# Swapping side chains on a nanobody against a DUF3892 protein

The nanobody covers a patchwork of strands, loops and helix on its target, a bacterial DUF3892 domain-containing protein. This surface mixes exposed hydrophobic side chains with polar and charged ones, and takes in the chain's C-terminal tail.

Target: MANERRVDCVITSGQTEAHQRILAIGGEYQGSRWQDTQQEAIANIETGRKSYYVKEPGGPRVEVVVGSRNGKKYLKTENDGEQPNNLLSLRECR

Starting nanobody: DVQLVESGGGLVQPGGSLRLSCAASESIFRKYPLAWYRQGPGEQRELVAVISKGGSTAYADSVKGRFTISRDNAKNMVYLLMSNLRPEDTAVYYCNRDEFAPWGQGTQVTVSS

Co-folded model of the target and the binder:
Amino acid sequence: MANERRVDCVITSGQTEAHQRILAIGGEYQGSRWQDTQQEAIANIETGRKSYYVKEPGGPRVEVVVGSRNGKKYLKTENDGEQPNNLLSLRECR
Amino acid sequence: DVQLVESGGGLVQPGGSLRLSCAASESIFRKYPLAWYRQGPGEQRELVAVISKGGSTAYADSVKGRFTISRDNAKNMVYLLMSNLRPEDTAVYYCNRDEFAPWGQGTQVTVSS
């Protein structure tokens, strides 16, 4: 199913713990901007309704995955350690 | 240091509208996104809407198309305009910068016929 979304921006909390950093993610799909809260994005990934990826110019495509810390689910990418560094490197959503 | 004061709750009939207000200190308003959360009877607290410093917004699916979060940078205010209210929207509504910062008193919204 072609429900893939390229993530190009994030809304961040200012917290430093991995599971507390991301509030929402955003991107463009078929000419329109979209934004999903972290919790909605996690639900989409886990139910298969959408998948998300990061692809910066000249960089590799990496999938957004669900991580867990202290029993709390959060977004990161498959090439991250515990911190969601690939997402945090994106610009803030405008 | 952290000052977030919620107001504007009340009793409203189904289908009605209500605007909640969140007064924030300049330091919080300048540094962080702000969000509305709610907690219904016997429920866990849930994110309803978030607005970034630049004005970008995201919403829980349960409120998309009915609620609008906005910010007034001159007054350090964040608002939640709630339209087409349903009994399921009954909750204490909270304004905060994330789910891990200290919570205020909240403001009660009751949707009842």

Numbering runs sequentially along each chain, not by an antibody scheme. All structures and binding effects here are computed, not measured. Every swap is in the nanobody, and each mutant is compared with the baseline, the best design so far.

## S56G + A58R + R97S

What happens when two CDR2 swaps join one in CDR3?

Result: Binding is predicted to be far weaker. S56 originally rests against the target's C93 and R94, A58 meets Q35, and R97 grazes the surface. The mutant cannot be placed reliably, and no single swap can be blamed.

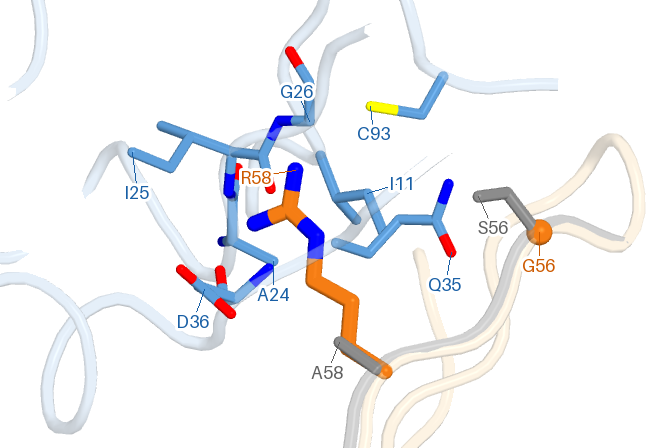
A58R and S56G overlaid on the earlier pose near target Q35, D36 and C93, with old side chains gray, new ones orange and target residues blue. These views use one predicted model apiece and draw its polar contacts as dashes; some don't hold up in repeat predictions, and the text doesn't count them.

## R97A

What does trimming this CDR3 arginine do on its own?

Result: It is expected to hurt badly. R97 only brushes target S13, Q15 and L23, yet alanine leaves no dependable binding pose. Such light contacts don't explain the loss; perhaps the arginine supports CDR3's shape.

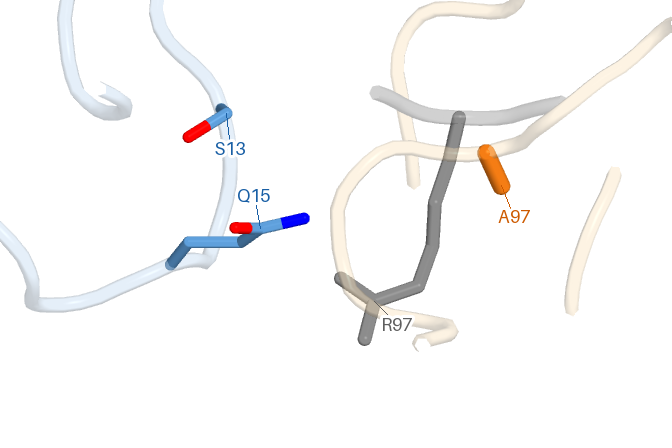
R97A beside target S13 and Q15.

## P33F + V50Y + F100L

How do aromatics in CDR1 and CDR2 fare alongside a CDR3 leucine?

Result: The trio is predicted to impair binding severely. P33 and V50 normally share the target's hydrophobic I11, while F100 meets Q20. No convincing complex emerges. Crowding around I11 is plausible, though the effects cannot be separated.

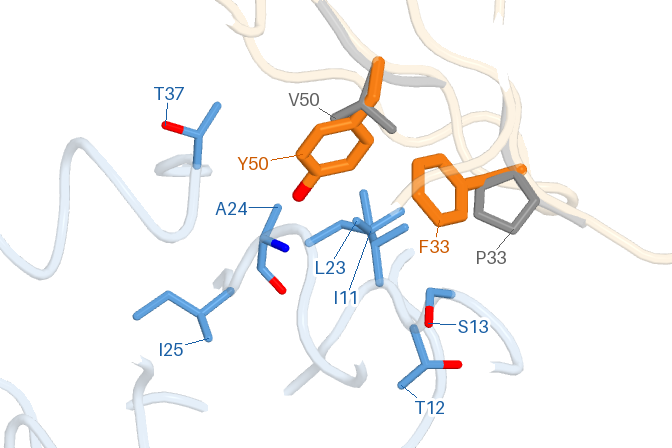
P33F and V50Y overlaid on the earlier pose near target I11 and L23.

## V50F + Y59L + F100Q

What about phenylalanine at 50, with the rings at 59 and 100 removed?

Result: This mutant is predicted to bind much more weakly. The swaps replace V50 on target I11, Y59 skimming T37 and E40, and F100 on Q20, leaving the pose uncertain. Bulk at 50 is again a suspect, but unproven.

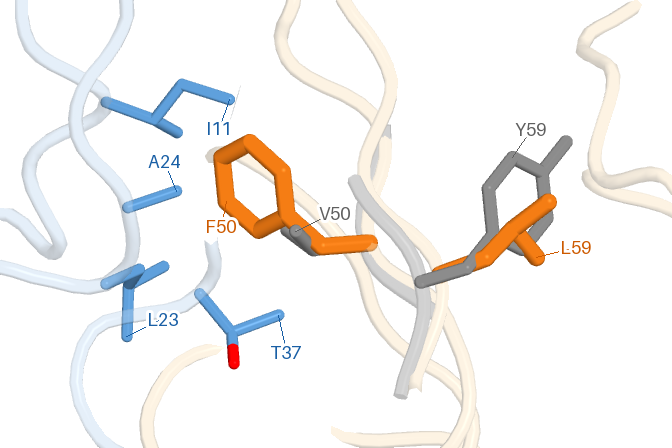
V50F and Y59L overlaid on the earlier pose near target I11, L23 and T37.

## S56E

How does a negative charge do beside the target's tail?

Result: The swap is expected to hurt. Glutamate keeps serine's contacts with target C93 and R94, adding a salt bridge to R33 and hydrogen bonds to R94's backbone. However, the nanobody's S52 trades its hydrogen bond to C93's backbone for one to R94's. That shift may outweigh the additions.

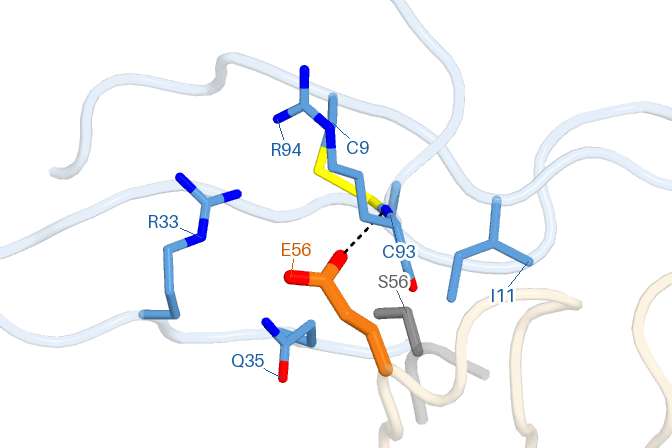
S56E among target R33, C93 and R94.

## S56Y + T57A + F100Y

What comes of two new tyrosines and a shorter residue at 57?

Result: Together they are predicted to improve binding, and become the baseline. Y56 keeps target C93 and R94, reaches C9, G26 and Q35, and hydrogen-bonds to W34's backbone. Position 57 still grazes Q35, and 100 still meets Q20. The broad ring at 56 could contribute, but the credit belongs to the set.

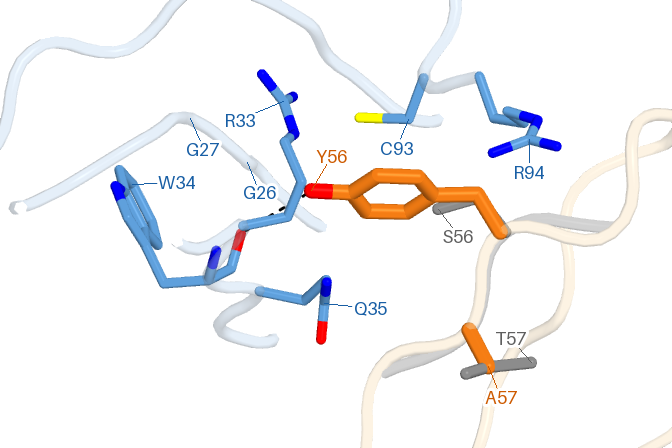
S56Y and T57A near target G26, W34, Q35, C93 and R94.

## A101S

Does adding a hydroxyl in CDR3 matter?

Result: The mutant is predicted to bind more tightly, so S101 stays. Like alanine, serine only brushes target Q15, and the contacts don't explain the gain. A small polar group may suit this edge.

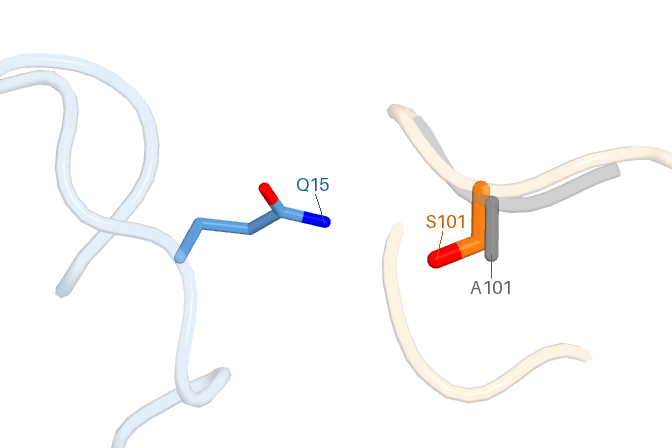
A101S beside target Q15.

## G54I

What does a branched side chain do in place of this CDR2 glycine?

Result: Predicted binding weakens sharply. Isoleucine leans on target R94, which glycine hardly reaches, but S52 loses its hydrogen bond to C93. Y56 also gains target I11 while losing G26 and a hydrogen bond to R33. The loop seems to be pushed out of position.

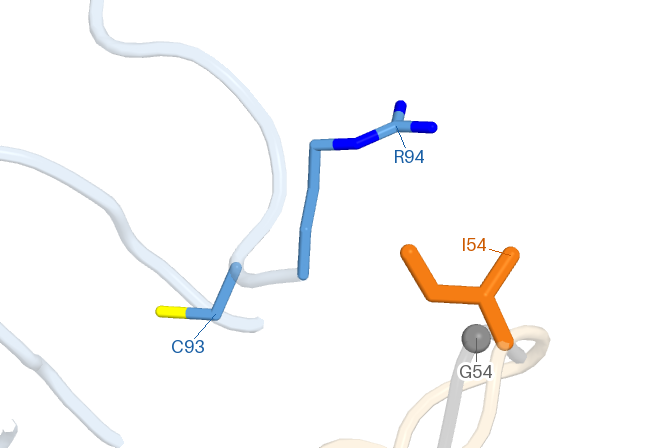
G54I beside target C93 and R94.

## Y100F

What is this tyrosine's hydroxyl worth?

Result: Removing it is predicted to leave binding about the same. Both rings lie against target H19 and Q20, suggesting that the ring does the work. The baseline keeps Y100.

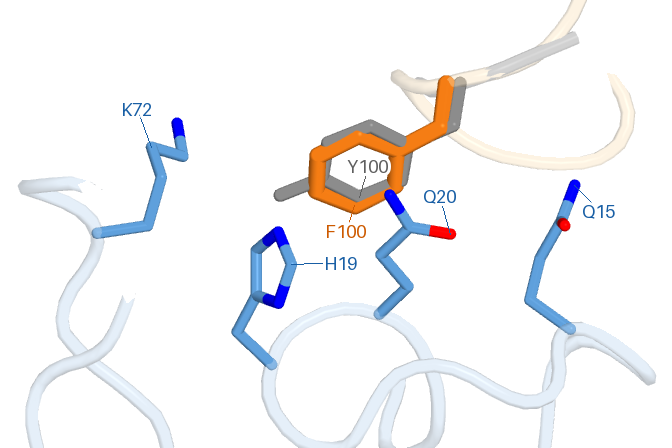
Y100F near target H19 and Q20.

## S101L

How does a larger, hydrophobic residue fare at 101?

Result: Leucine is expected to hurt a great deal. Serine's light touch on target Q15 gives way to an unresolved pose. Size or greasiness could be responsible.

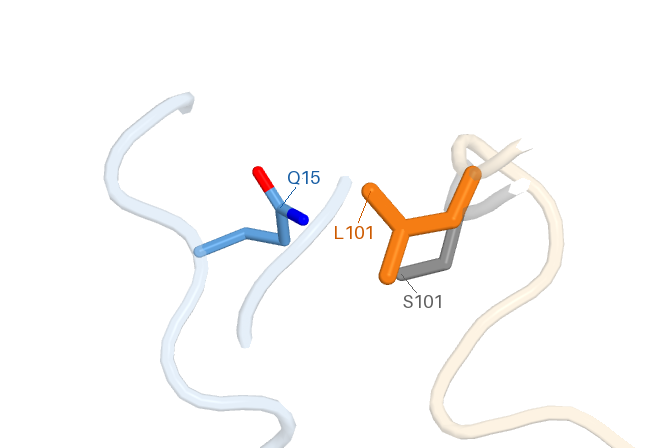
S101L beside target Q15.

## A57Y

What does an aromatic add at 57?

Result: It is predicted to impair binding. Tyrosine skims target Q35 just as alanine does. Next door, Y56 gains I11 and a hydrogen bond to Q35 but loses G26, while S52's bond to C93 disappears. The bulk apparently disturbs CDR2 without adding contact of its own.

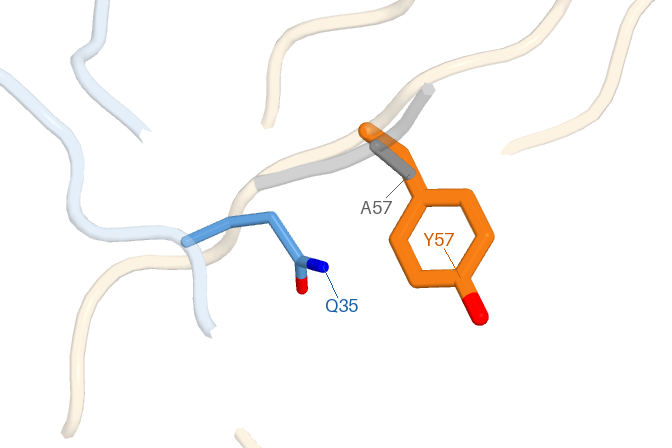
A57Y beside target Q35.

## S101K

And a long, charged side chain at 101?

Result: A much weaker interaction is predicted. Where serine brushes target Q15, lysine yields no trustworthy complex. Since leucine behaves similarly, size is the likelier common cause.

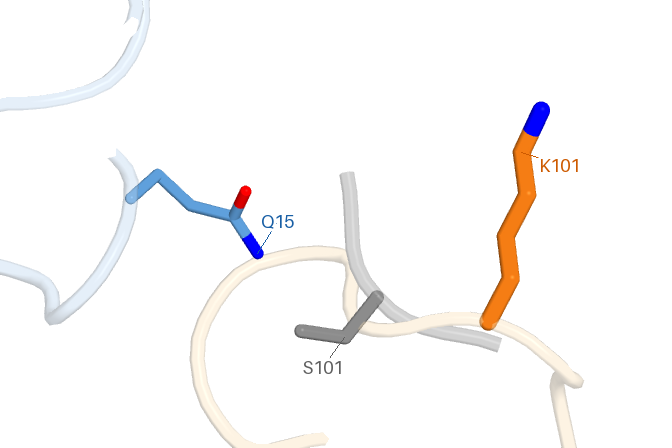
S101K beside target Q15.

## G54R + A58F + Y100F

What happens when two small CDR2 residues grow and 100 loses its hydroxyl?

Result: The combination is predicted to impair binding heavily. In the baseline, G54 grazes target R94, A58 meets Q35, and Y100 covers H19 and Q20; the mutant has no reliable placement. Y100F alone is neutral, so suspicion falls on one or both CDR2 swaps.

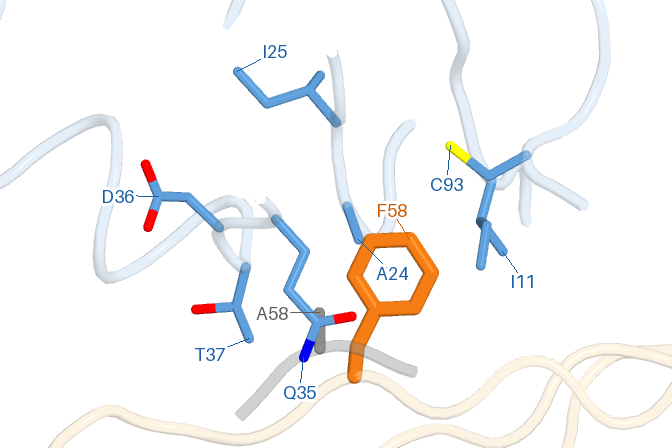
A58F near target Q35, D36 and T37.

## Y56G

What if 56 has no side chain at all?

Result: Glycine is predicted to improve binding, and joins the baseline. Tyrosine's broad packing and its hydrogen bonds to target R33 and W34 vanish, leaving faint contact with I11, C93 and R94. In exchange, the nanobody's P33 reaches T12, and K53 settles against E92 with a backbone hydrogen bond. Removing the ring seems to let CDR2 sit closer to the tail.

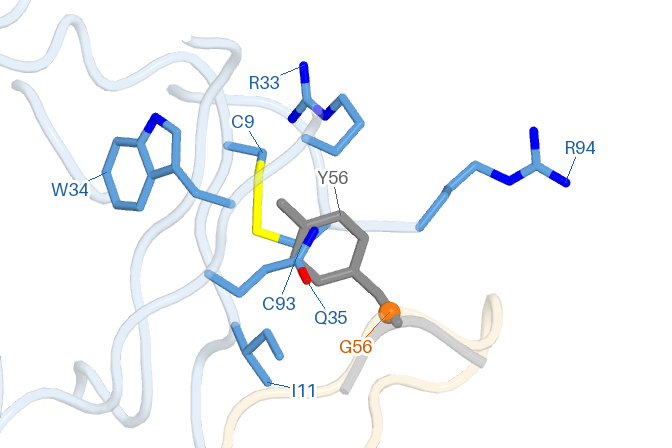
Y56G among target R33, W34, Q35, C93 and R94.

## G54L

How does leucine do at 54, now that 56 is glycine?

Result: Little change in binding is expected, and G54 stays. Leucine retains glycine's backbone hydrogen bond to target E92 and adds packing against E92 and R94. The contrast with isoleucine may reflect branching farther from the backbone, or the different residue at 56.

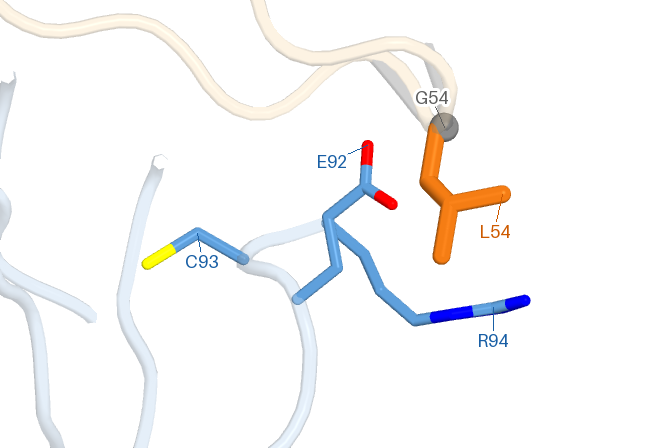
G54L beside target E92, C93 and R94.

## S52R

What does arginine do at this CDR2 position near an acidic target residue?

Result: The mutant is predicted to bind far more weakly. Serine nestles against target I11 and E92 and hydrogen-bonds to C93's backbone. With arginine the pose becomes uncertain, probably because the space is too tight, whatever the attraction to E92.

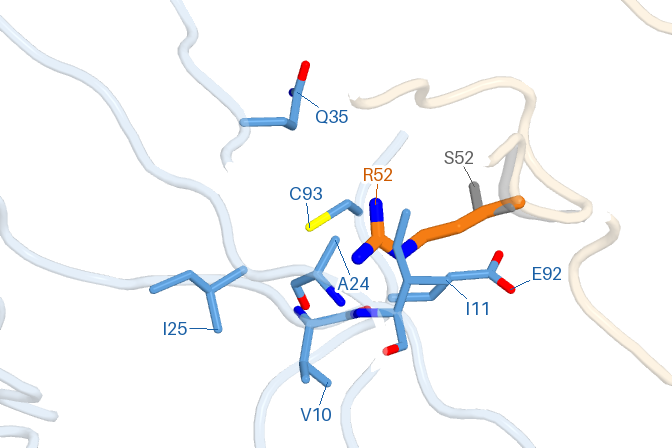
S52R overlaid on the earlier pose near target I11, E92 and C93.

## G56L

How does a medium-sized hydrophobic residue compare at 56?

Result: Leucine is expected to hurt substantially. It presses against target Q35, C93 and R94, where glycine makes little contact, but S52 and K53 both lose E92. Like tyrosine, it may hold the loop away, though without tyrosine's compensating hydrogen bonds.

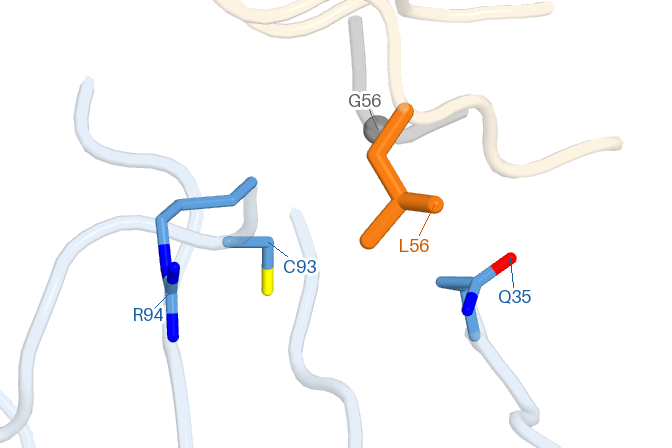
G56L beside target Q35, C93 and R94.

## The best design

The overall best carries S56G + T57A + F100Y + A101S. It is predicted to bind far more tightly than the starting nanobody, with a confidently modelled interface.

Final nanobody: DVQLVESGGGLVQPGGSLRLSCAASESIFRKYPLAWYRQGPGEQRELVAVISKGGGAAYADSVKGRFTISRDNAKNMVYLLMSNLRPEDTAVYYCNRDEYSPWGQGTQVTVSS

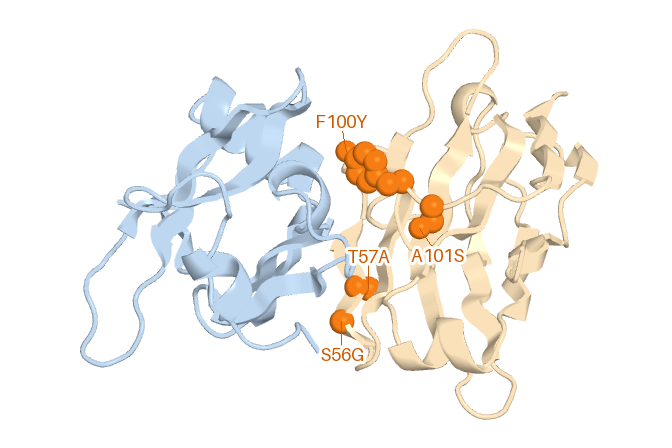
The final complex, with the target pale blue, the nanobody pale orange and side chains that differ from the start as orange spheres.

## What this target wants

The predictions favor compact residues around the target's hydrophobic I11 and L23, supplied by the nanobody's P33 and V50. Along the target's tail, they favor a close-fitting CDR2: a small hydrogen-bonding S52 for C93's backbone, the backbone of K53 and G54 for E92, and glycine at 56. Position 57 does better with alanine than tyrosine.

In CDR3, they favor keeping R97, either phenylalanine or tyrosine at 100 against target Q20, and a small serine at 101. The nanobody's D98 hydrogen-bonds to Q15, L47 rests on T37, and K64 forms a salt bridge with D36, while D61 sits near the like-charged E40; none of these four is tested.

The main things to avoid are long side chains at 52 and 101, leucine or glutamate at 56, and isoleucine at 54, at least alongside Y56. Bulk at 33, 50 and 58 is suspect too, though only tried in combinations. On this surface, a side chain's new contacts often appear to be worth less than the ones it costs its neighbors.